A leucine on a helix of the target, a response regulator from Xanthocytophaga, lies where the heavy chain (HC) and light chain (LC) of an antibody Fv meet.

Target: MSSENPFFILVAEDDPDDQDILQILLDTHFPQWHYHIVNNGQLLIDYLSNKTPQPFPVSLVLIDINMPVKDGIETLKSLRTMIEYKYLPVVAFSTSGNKWMEDTFMKAGGNAYLQKPDKLEQMVYVLSQLPELIKKTGNK

Starting antibody: VH: EVQLEESGPELVKPGASVKISCKASGYSYTGRMINWLRQKPGQGLEWIGWVATRYTLYNEKFKDKATLTADTSSSIVYMHLSSLTSDDNAVYFCTRRSRGRHKVYWGEGTLLTVSS VL: DILMTQTPLSLPVSLGDQASISCRSSQSLQRNGIYTYFEWYLQKPGQSPTLLIYKVSNRFSGVPDRFSGSGSGTDFTLKISRVEAEDLGVYYCFQLFDLRRTFGAGTKLEVK

A model of the two together, with the target as the first chain:
């Protein structure tokens, strides 16, 4: 029994296959976590800006860099202008290991840059690391 | 309207390999997860695996028999079947599910005949 | 893998009869108490399979209301209130709970 808020991940991911894979893996291996998946960065901003109370505070944003409409770096920059989310952990989840993109994301106020694994069986391990990233950024 | 066009029937010798294709057409190109199924004559449906943008997953039974690949630029997926025997005689289907809709698109099936 | 066990494997009926087909999964297909990843398909002779029922009890577009699905967790049932000739064929249950897909062995509905 827990009276504390669950670990809640807000995900921006535009690829429907990656959404379905994440949803199944999160439900199967992390049933105690809460998550919500939106299709792009603008929808992520809209979700956080909704005046309707969320069921739990968002613990971490997991964001794909390469999205249509509003990309991951643009989304991060928008979040960092919102006083309520100035310190919200934002982690990139990208197919690219490009050093320039990682540096740009981190300079824009990102908290970590994770590469999507080459093999599906590695995904559960990668996802399992997310709570530790809160501890590294936990200056609240 | 999404359609899945499979390559035509194949007649091959034992020990050979074959490559079956499945081309998606229509305006709904988002999501590319294609499942492959096998149906031997008079038998039920077996799931072989799926291929998506970044990942593939195989039924363990087919892990050494089938290789699934995708050409992301053309919306074509391929199934390579190796070391063919008469046990591989079947119709092979590709299928795709429309996201957010409960609509499943089926290829017409590719008949594979392995004969000595 | 999640095993899907259908019973019976053959179901002879007279037209107009009620028919009932059972499917049991080796583990629960229900996620978070809300969504159950279970479907029924019909394959008529010489055709590709077609979706009948999704999420246990929801009829796909164009499926007659004589078809009904029920169940929860691991035990699922498809009922046909009055079998018609167009209903003959092989019925498959199907799970999409995890990333691996599984069909039941099939139930052949045929005239006795």
């Amino acid at each position: 029994m827990s009276s504390e808020n669950p670990f809640f991940i807000l995900v921006a991911e535009d690829d429907p296959d990656d959404q379905d894979i994440l949803q199944i893996l999160l439900d199967t291996h992390f049933p105690q976590w809460h998550y919500h998946i939106v299709n792009n960065g603008q929808l992520l901003i809209d979700y956080l800006s909704n005046k309707t109370p969320q069921p739990f505070p968002v613990s971490l944003v997991l964001i794909d860099i390469n999205m249509p409409v509003k990309d991951g770096i643009e989304t991060l920059k928008s979040l960092r202008t919102m006083i309520e989310y100035k310190y919200l952990p934002v982690v990139a989840f990208s197919t690219s290991g490009n050093k320039w993109m990682e540096d740009t994301f981190m300079k824009a106020g990102g908290n970590a840059y994770l590469q999507k694994p080459d093999k599906l069986e590695q995904m559960v391990y990668v996802l399992s690391q997310l709570p530790e990233l809160i501890k590294k950024t936990g200056n609240k | 309207e999404v359609q899945l066009e499979e390559s035509g029937p194949e007649l091959v010798k034992p020990g050979a390999s074959v490559k079956i294709s499945c081309k998606a057409s229509g305006y709904s190109y988002t999501g590319r997860m294609i499942n492959w199924l096998r149906q031997k004559p008079g038998q039920g449906l077996e799931w072989i695996g799926w291929v998506a943008t970044r990942y593939t997953l195989y039924n363990e039974k087919f892990k050494d028999k089938a290789t699934l690949t995708a050409d992301t630029s053309s919306s074509i997926v391929y199934m390579h079947l190796s070391s063919l025997t008469s046990d591989d005689n079947a119709v092979y289907f590709c299928t795709r599910r429309s996201r957010g809709r409960h609509k499943v698109y089926w290829g017409e099936g590719t008949l594979l005949t392995v004969s000595s | 893998d999640i095993l899907m066990t259908q019973t019976p494997l053959s179901l002879p009926v007279s037209l107009g009869d009620q028919a009932s087909i059972s499917c049991r999964s080796s583990q629960s297909l229900q996620r978070n108490g809300i969504y159950t990843y279970f479907e029924w398909y019909l394959q008529k002779p010489g055709q590709s399979p077609t979706l009948l029922i999704y999420k246990v009890s929801n009829r796909f577009s164009g499926v007659p209301d004589r078809f009904s699905g029920s169940g929860s967790g691991t035990d699922f049932t498809l009922k046909i209130s009055r079998v018609e000739a167009e209903d003959l064929g092989v019925y498959y249950c199907f799970q999409l709970f995890d990333l691996r897909r599984t069909f039941g062995a099939g139930t052949k509905l045929e005239v006795k």

That leucine is Leu120, with each chain numbered sequentially rather than by an antibody scheme. It forms a hydrophobic patch with Ile21, Ile24 and Leu25, bordered by aspartates. All structures and effects here come from computational modelling, and none is measured.

What does HC R54Q/Y55H do? In CDR-H2, Arg54 forms a salt bridge with target Asp18 and lies against Thr95 and the like-charged Lys116. Tyr55 hydrogen-bonds to the target's Pro117 backbone and contacts Lys119, Leu120 and Met123.

Prediction: The variant is strongly deleterious and yields no reliable pose. Losing the charge, shrinking the ring or both could be responsible.

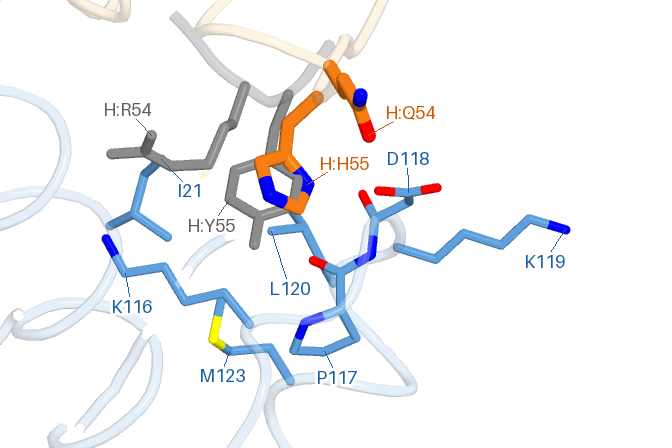
HC R54Q/Y55H near target Lys116, Pro117 and Leu120, with old side chains gray, new ones orange and target residues blue. Throughout, dashed lines are the polar contacts of just the one model drawn; only those that persist from model to model count as bonds in the text.

How about HC R32Y/Y55W? Alongside Tyr55, this changes Arg32 in CDR-H1, whose backbone hydrogen-bonds to target Asp17.

Prediction: The effect is neutral. The backbone bond survives, and Trp55 still reaches target Pro117, Leu120 and Met123, so another large aromatic seems acceptable.

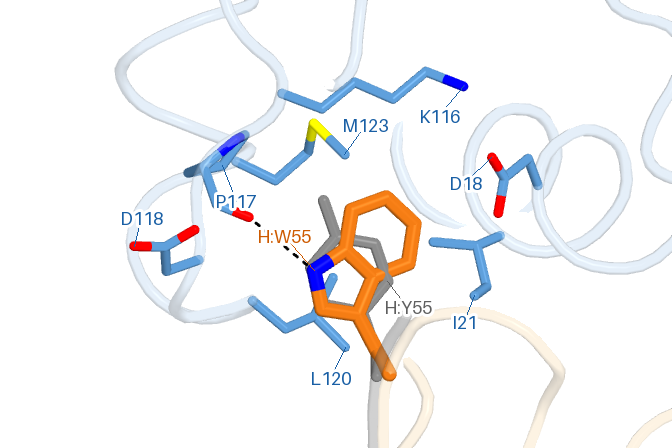
HC Y55W among target Ile21, Pro117, Leu120 and Met123.

What happens with HC R54L and LC R31Y? Both remove arginines, one paired with target Asp18, the other reaching from CDR-L1 to Asp27 and Thr28.

Prediction: Binding is expected to diminish sharply, with no dependable pose. Both substitutions take positive charge away from an acidic surface, which may explain it.

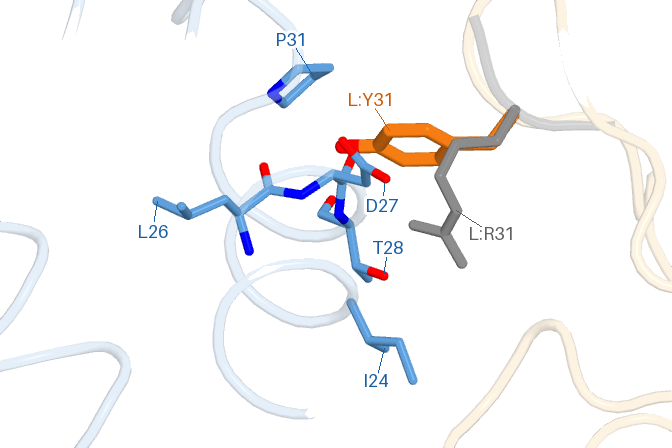
LC R31Y overlaid on the earlier pose, near target Asp27 and Thr28.

And HC T30I/R54K? Thr30 only grazes target Pro16, while lysine would keep the charge that Arg54 offers Asp18.

Prediction: This is strongly deleterious, and the antibody finds no convincing placement. Arginine's reach and broad charged tip may matter, though Ile30 could also be at fault.

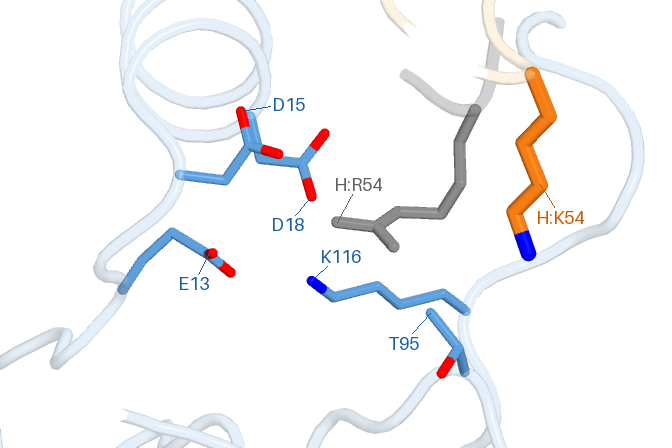
HC R54K overlaid on the earlier pose, near target Asp15, Asp18 and Lys116.

What follows from HC G31K/Y55V? Gly31 brushes target Pro16 and Asp17, and Tyr55 covers Leu120 and Met123.

Prediction: Modelled binding falls steeply, leaving no trustworthy pose. Valine cannot reproduce tyrosine's reach or side-chain hydrogen bond, and lysine may crowd CDR-H1.

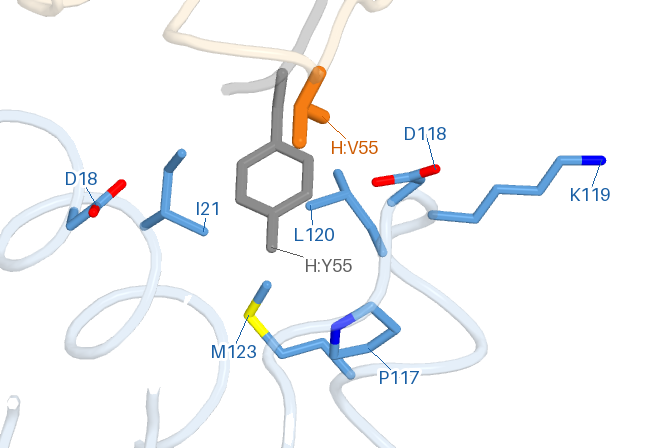
HC Y55V near target Pro117, Leu120 and Met123.

How does HC G31E/R32L fare? Gly31 sits lightly against target Pro16 and Asp17, and Arg32 bonds to Asp17 through its backbone.

Prediction: The pair is deleterious. Glu31 rests on target Pro16 and the backbone bond remains, so the likelier cost is added negative charge near the aspartates.

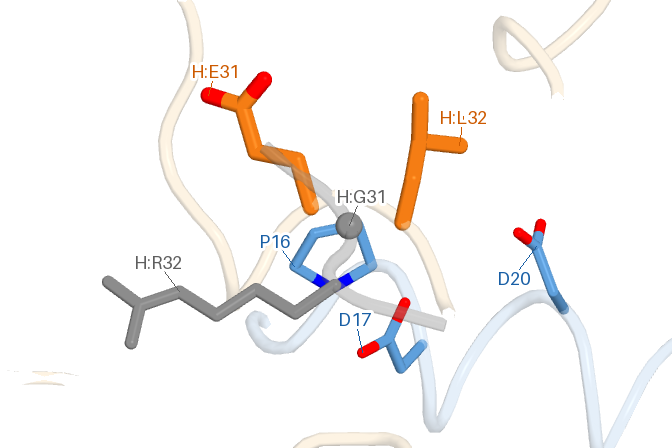
HC G31E/R32L near target Pro16, Asp17 and Asp20, with the earlier binder overlaid.

What about HC R54Y/R99Y? Arg54 pairs with target Asp18, while Arg99 in CDR-H3 contacts Pro16 and hydrogen-bonds to Gln19.

Prediction: The effect is strongly deleterious, without a credible pose. Every replacement of Arg54 so far has gone this way, which suggests it matters, although none was tested alone.

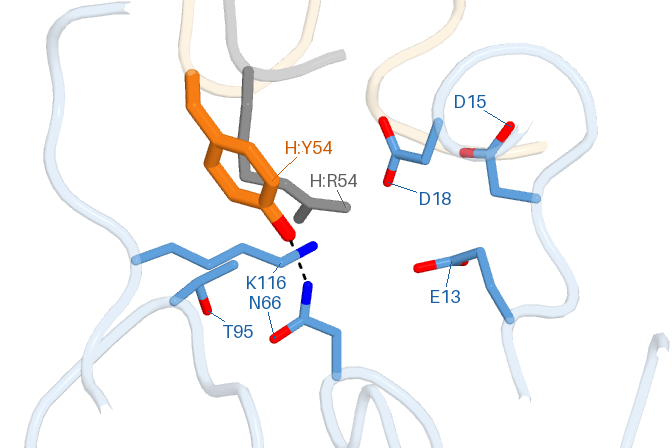
HC R54Y near target Asp15, Asp18 and Lys116.

What comes of HC Y29S and LC Y35N? These tyrosines, in CDR-H1 and CDR-L1, make no lasting contact with the target.

Prediction: The variant is beneficial and becomes the best design so far. Neither new residue holds the target, but HC Thr53 now packs against target Asp15, and HC Arg99 against Asp20. The contacts leave the cause unclear, though the loops may settle differently.

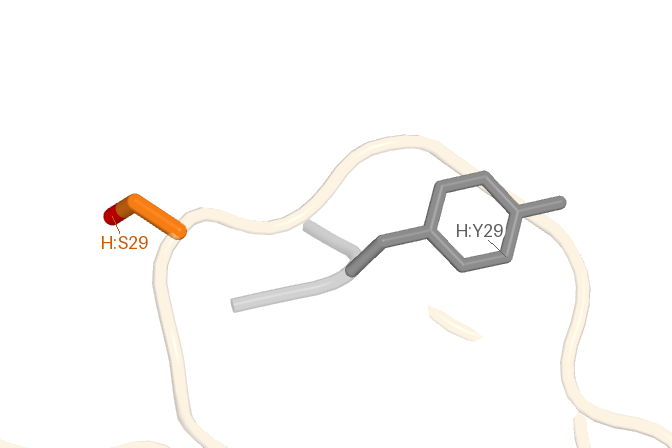
HC Y29S with the earlier binder overlaid and no target residue near enough to draw.

On that background, what does HC A52R/Y55I do? Ala52 sits against target Asp17, and Tyr55 now touches Ile21 as well as its earlier partners.

Prediction: It is strongly deleterious. Arg52 forms salt bridges with target Asp15 and Asp18, but the pose shifts, and Ile55 lacks the Pro117 bond and Met123 contact. New salt bridges apparently cannot make up for the disturbed fit.

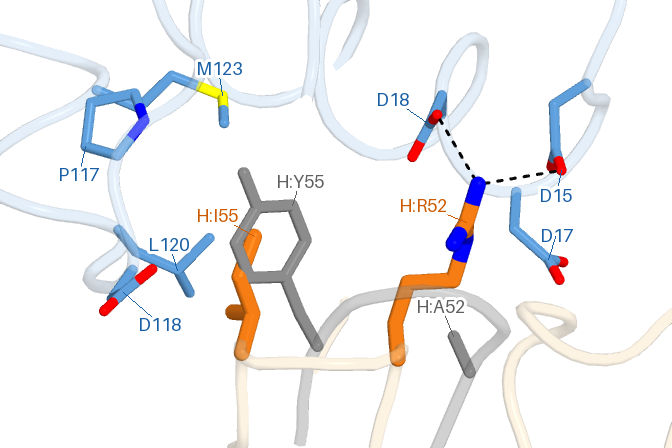
HC A52R/Y55I near target Asp15, Asp18 and Leu120.

How does LC Y37R/D98T compare? Tyr37 in CDR-L1 has no stable target contact, and Asp98 in CDR-L3 skims target Ile24.

Prediction: These substitutions are expected to boost binding, and both are kept. Arg37 lies along target Ile24 and forms a salt bridge with Asp27, while Thr98 makes only light contact. Some contacts elsewhere lapse, but gaining a positive charge and shedding a negative one plausibly suits this acidic helix.

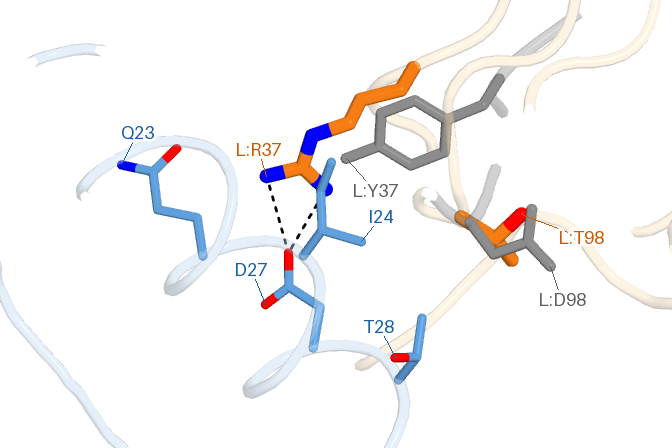
LC Y37R/D98T beside target Ile24, Asp27 and Thr28.

What about adding HC T56E and LC F97W? Thr56 is at the fringe of target Leu120, and Phe97 now rests on Thr28.

Prediction: The combination is beneficial, giving a new best design so far. Trp97 spans target Asp27 and Thr28, while Glu56 remains peripheral. The larger ring is a plausible reason, though its share is not isolated.

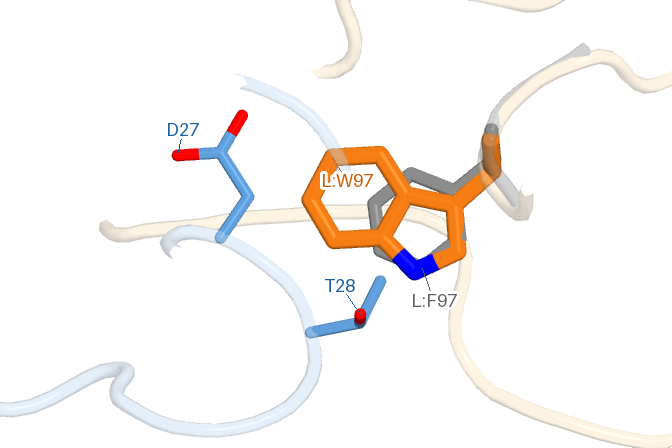
LC F97W beside target Asp27 and Thr28.

What happens with HC W50M and LC W97Y? Trp50 covers target Ile21 and Leu120, and Trp97 covers Asp27 and Thr28.

Prediction: Computed binding diminishes. Met50 hardly reaches the hydrophobic pair, and Tyr97 keeps only target Thr28, suggesting that the broad tryptophan rings fill this space better.

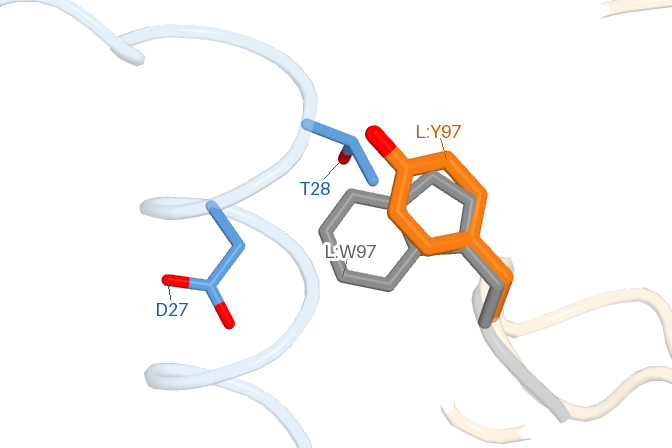
LC W97Y beside target Asp27 and Thr28.

And HC S98D with LC R31K? Ser98 makes no persistent target contact. Arg31 by now forms a salt bridge with target Asp27, touches Tyr35 and hydrogen-bonds to the Trp33 backbone.

Prediction: The result is neutral, so neither is kept. Lys31 gives up the target's Trp33 and Tyr35 but retains the salt bridge, perhaps the more important interaction. Asp98 stays clear of the target.

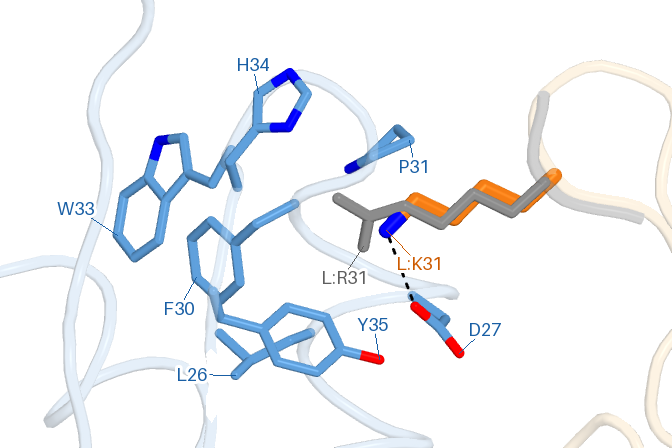
LC R31K near target Asp27, Trp33 and Tyr35.

What if LC R31K comes with HC M33R? The first again alters a partner of target Asp27, and Met33 bonds through its backbone to Asp17.

Prediction: This too is neutral and is set aside. Lys31 holds target Asp27 and the Trp33 backbone. Arg33 keeps its backbone bond and adds a salt bridge to Asp20, with no evident net gain.

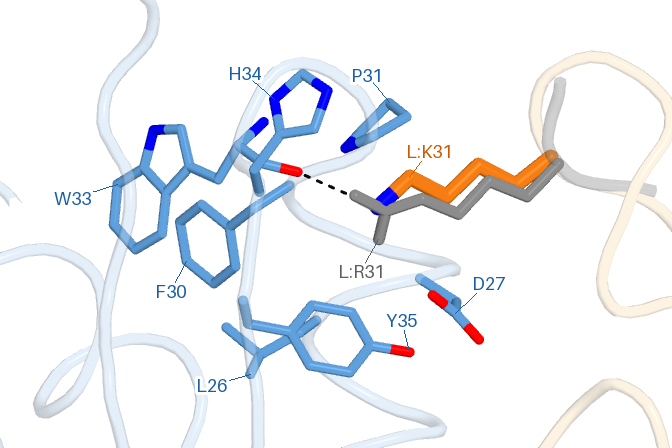
LC R31K near target Asp27, Pro31 and Trp33.

How does LC R31Y/L99G fare? Arg31 pairs with target Asp27, and Leu99 nestles among Ile21, Ile24, Leu25 and Leu120.

Prediction: A large loss of binding is expected. The antibody adopts a different pose, with Tyr31 disengaged and the Gly99 backbone bonding to target Asp20. Removing both a salt bridge and a central hydrophobic side chain probably unseats it.

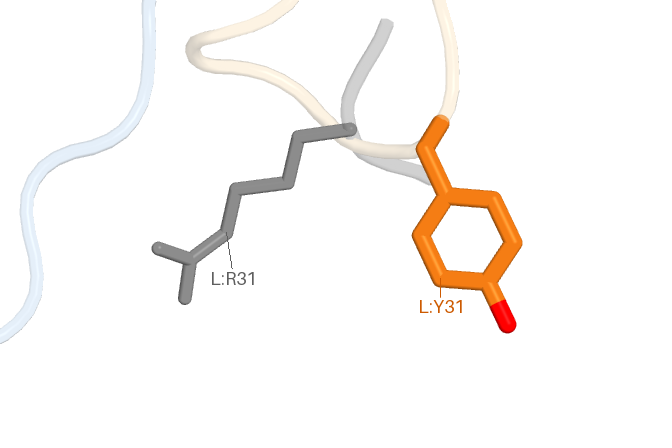
LC R31Y with the earlier binder overlaid and no target residue near enough to draw.

What about HC W50D and LC R31H? Trp50 lies on target Ile21 and Leu120, while Arg31 supplies charge to Asp27.

Prediction: The variant is strongly deleterious, with no reliable pose. Aspartate is a poor chemical match for a hydrophobic patch, and mostly uncharged histidine is unlikely to sustain the salt bridge.

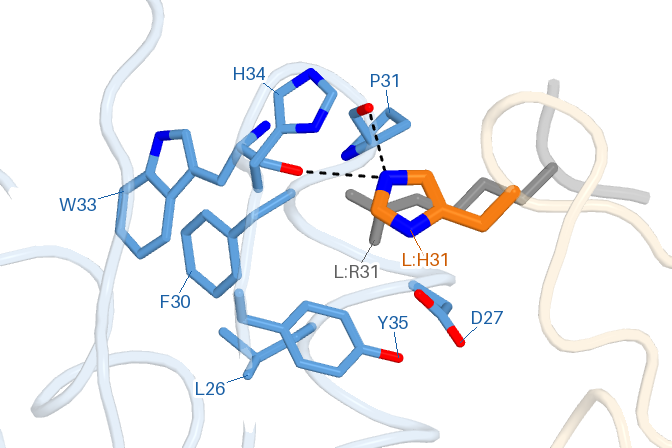
LC R31H near target Asp27, Trp33 and Tyr35.

What does HC S29N with LC T98I do? Ser29 now grazes target Pro16, and Thr98 brushes Ile24 and Thr28.

Prediction: The pair is neutral and is not adopted. Both contacts stay marginal, consistent with tolerant positions at the rim.

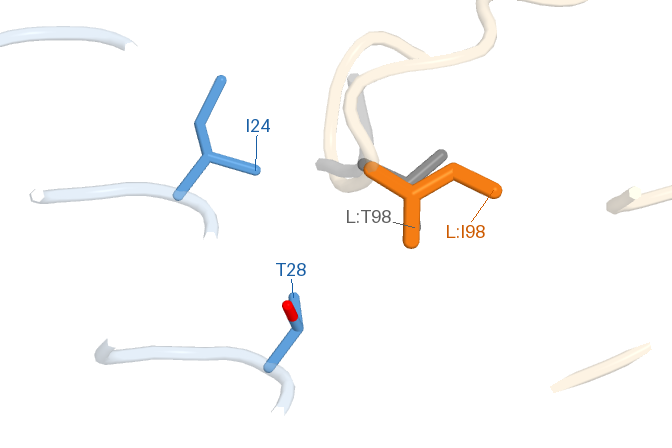
LC T98I beside target Ile24 and Thr28.

The best design overall carries HC Y29S/T56E and LC Y35N/Y37R/F97W/D98T. It is predicted to bind far better than the starting antibody, with a confidently modelled interface.

Final antibody: VH: EVQLEESGPELVKPGASVKISCKASGYSSTGRMINWLRQKPGQGLEWIGWVATRYELYNEKFKDKATLTADTSSSIVYMHLSSLTSDDNAVYFCTRRSRGRHKVYWGEGTLLTVSS VL: DILMTQTPLSLPVSLGDQASISCRSSQSLQRNGINTRFEWYLQKPGQSPTLLIYKVSNRFSGVPDRFSGSGSGTDFTLKISRVEAEDLGVYYCFQLWTLRRTFGAGTKLEVK

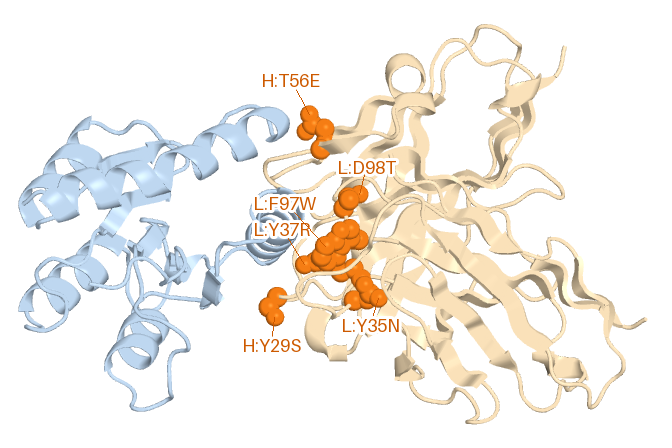
The final complex, with the target pale blue, the antibody pale orange and substituted side chains as orange spheres.

The predictions favor a hydrophobic center flanked by positive charge, though paired substitutions make each position's role an inference. The target's Ile21 and Leu120 patch suits tryptophan at HC 50, tyrosine or tryptophan at HC 55, and leucine at LC 99. Target Asp18 appears to want arginine at HC 54. Target Asp27 suits arginine at LC 37 and arginine or lysine at LC 31, with tryptophan at LC 97 extending over Thr28.

The models argue against shrinking the central side chains, removing those positive charges, or making HC 31 and 32 more acidic. Extra salt bridges alone do not ensure a predicted gain, especially when the pose moves.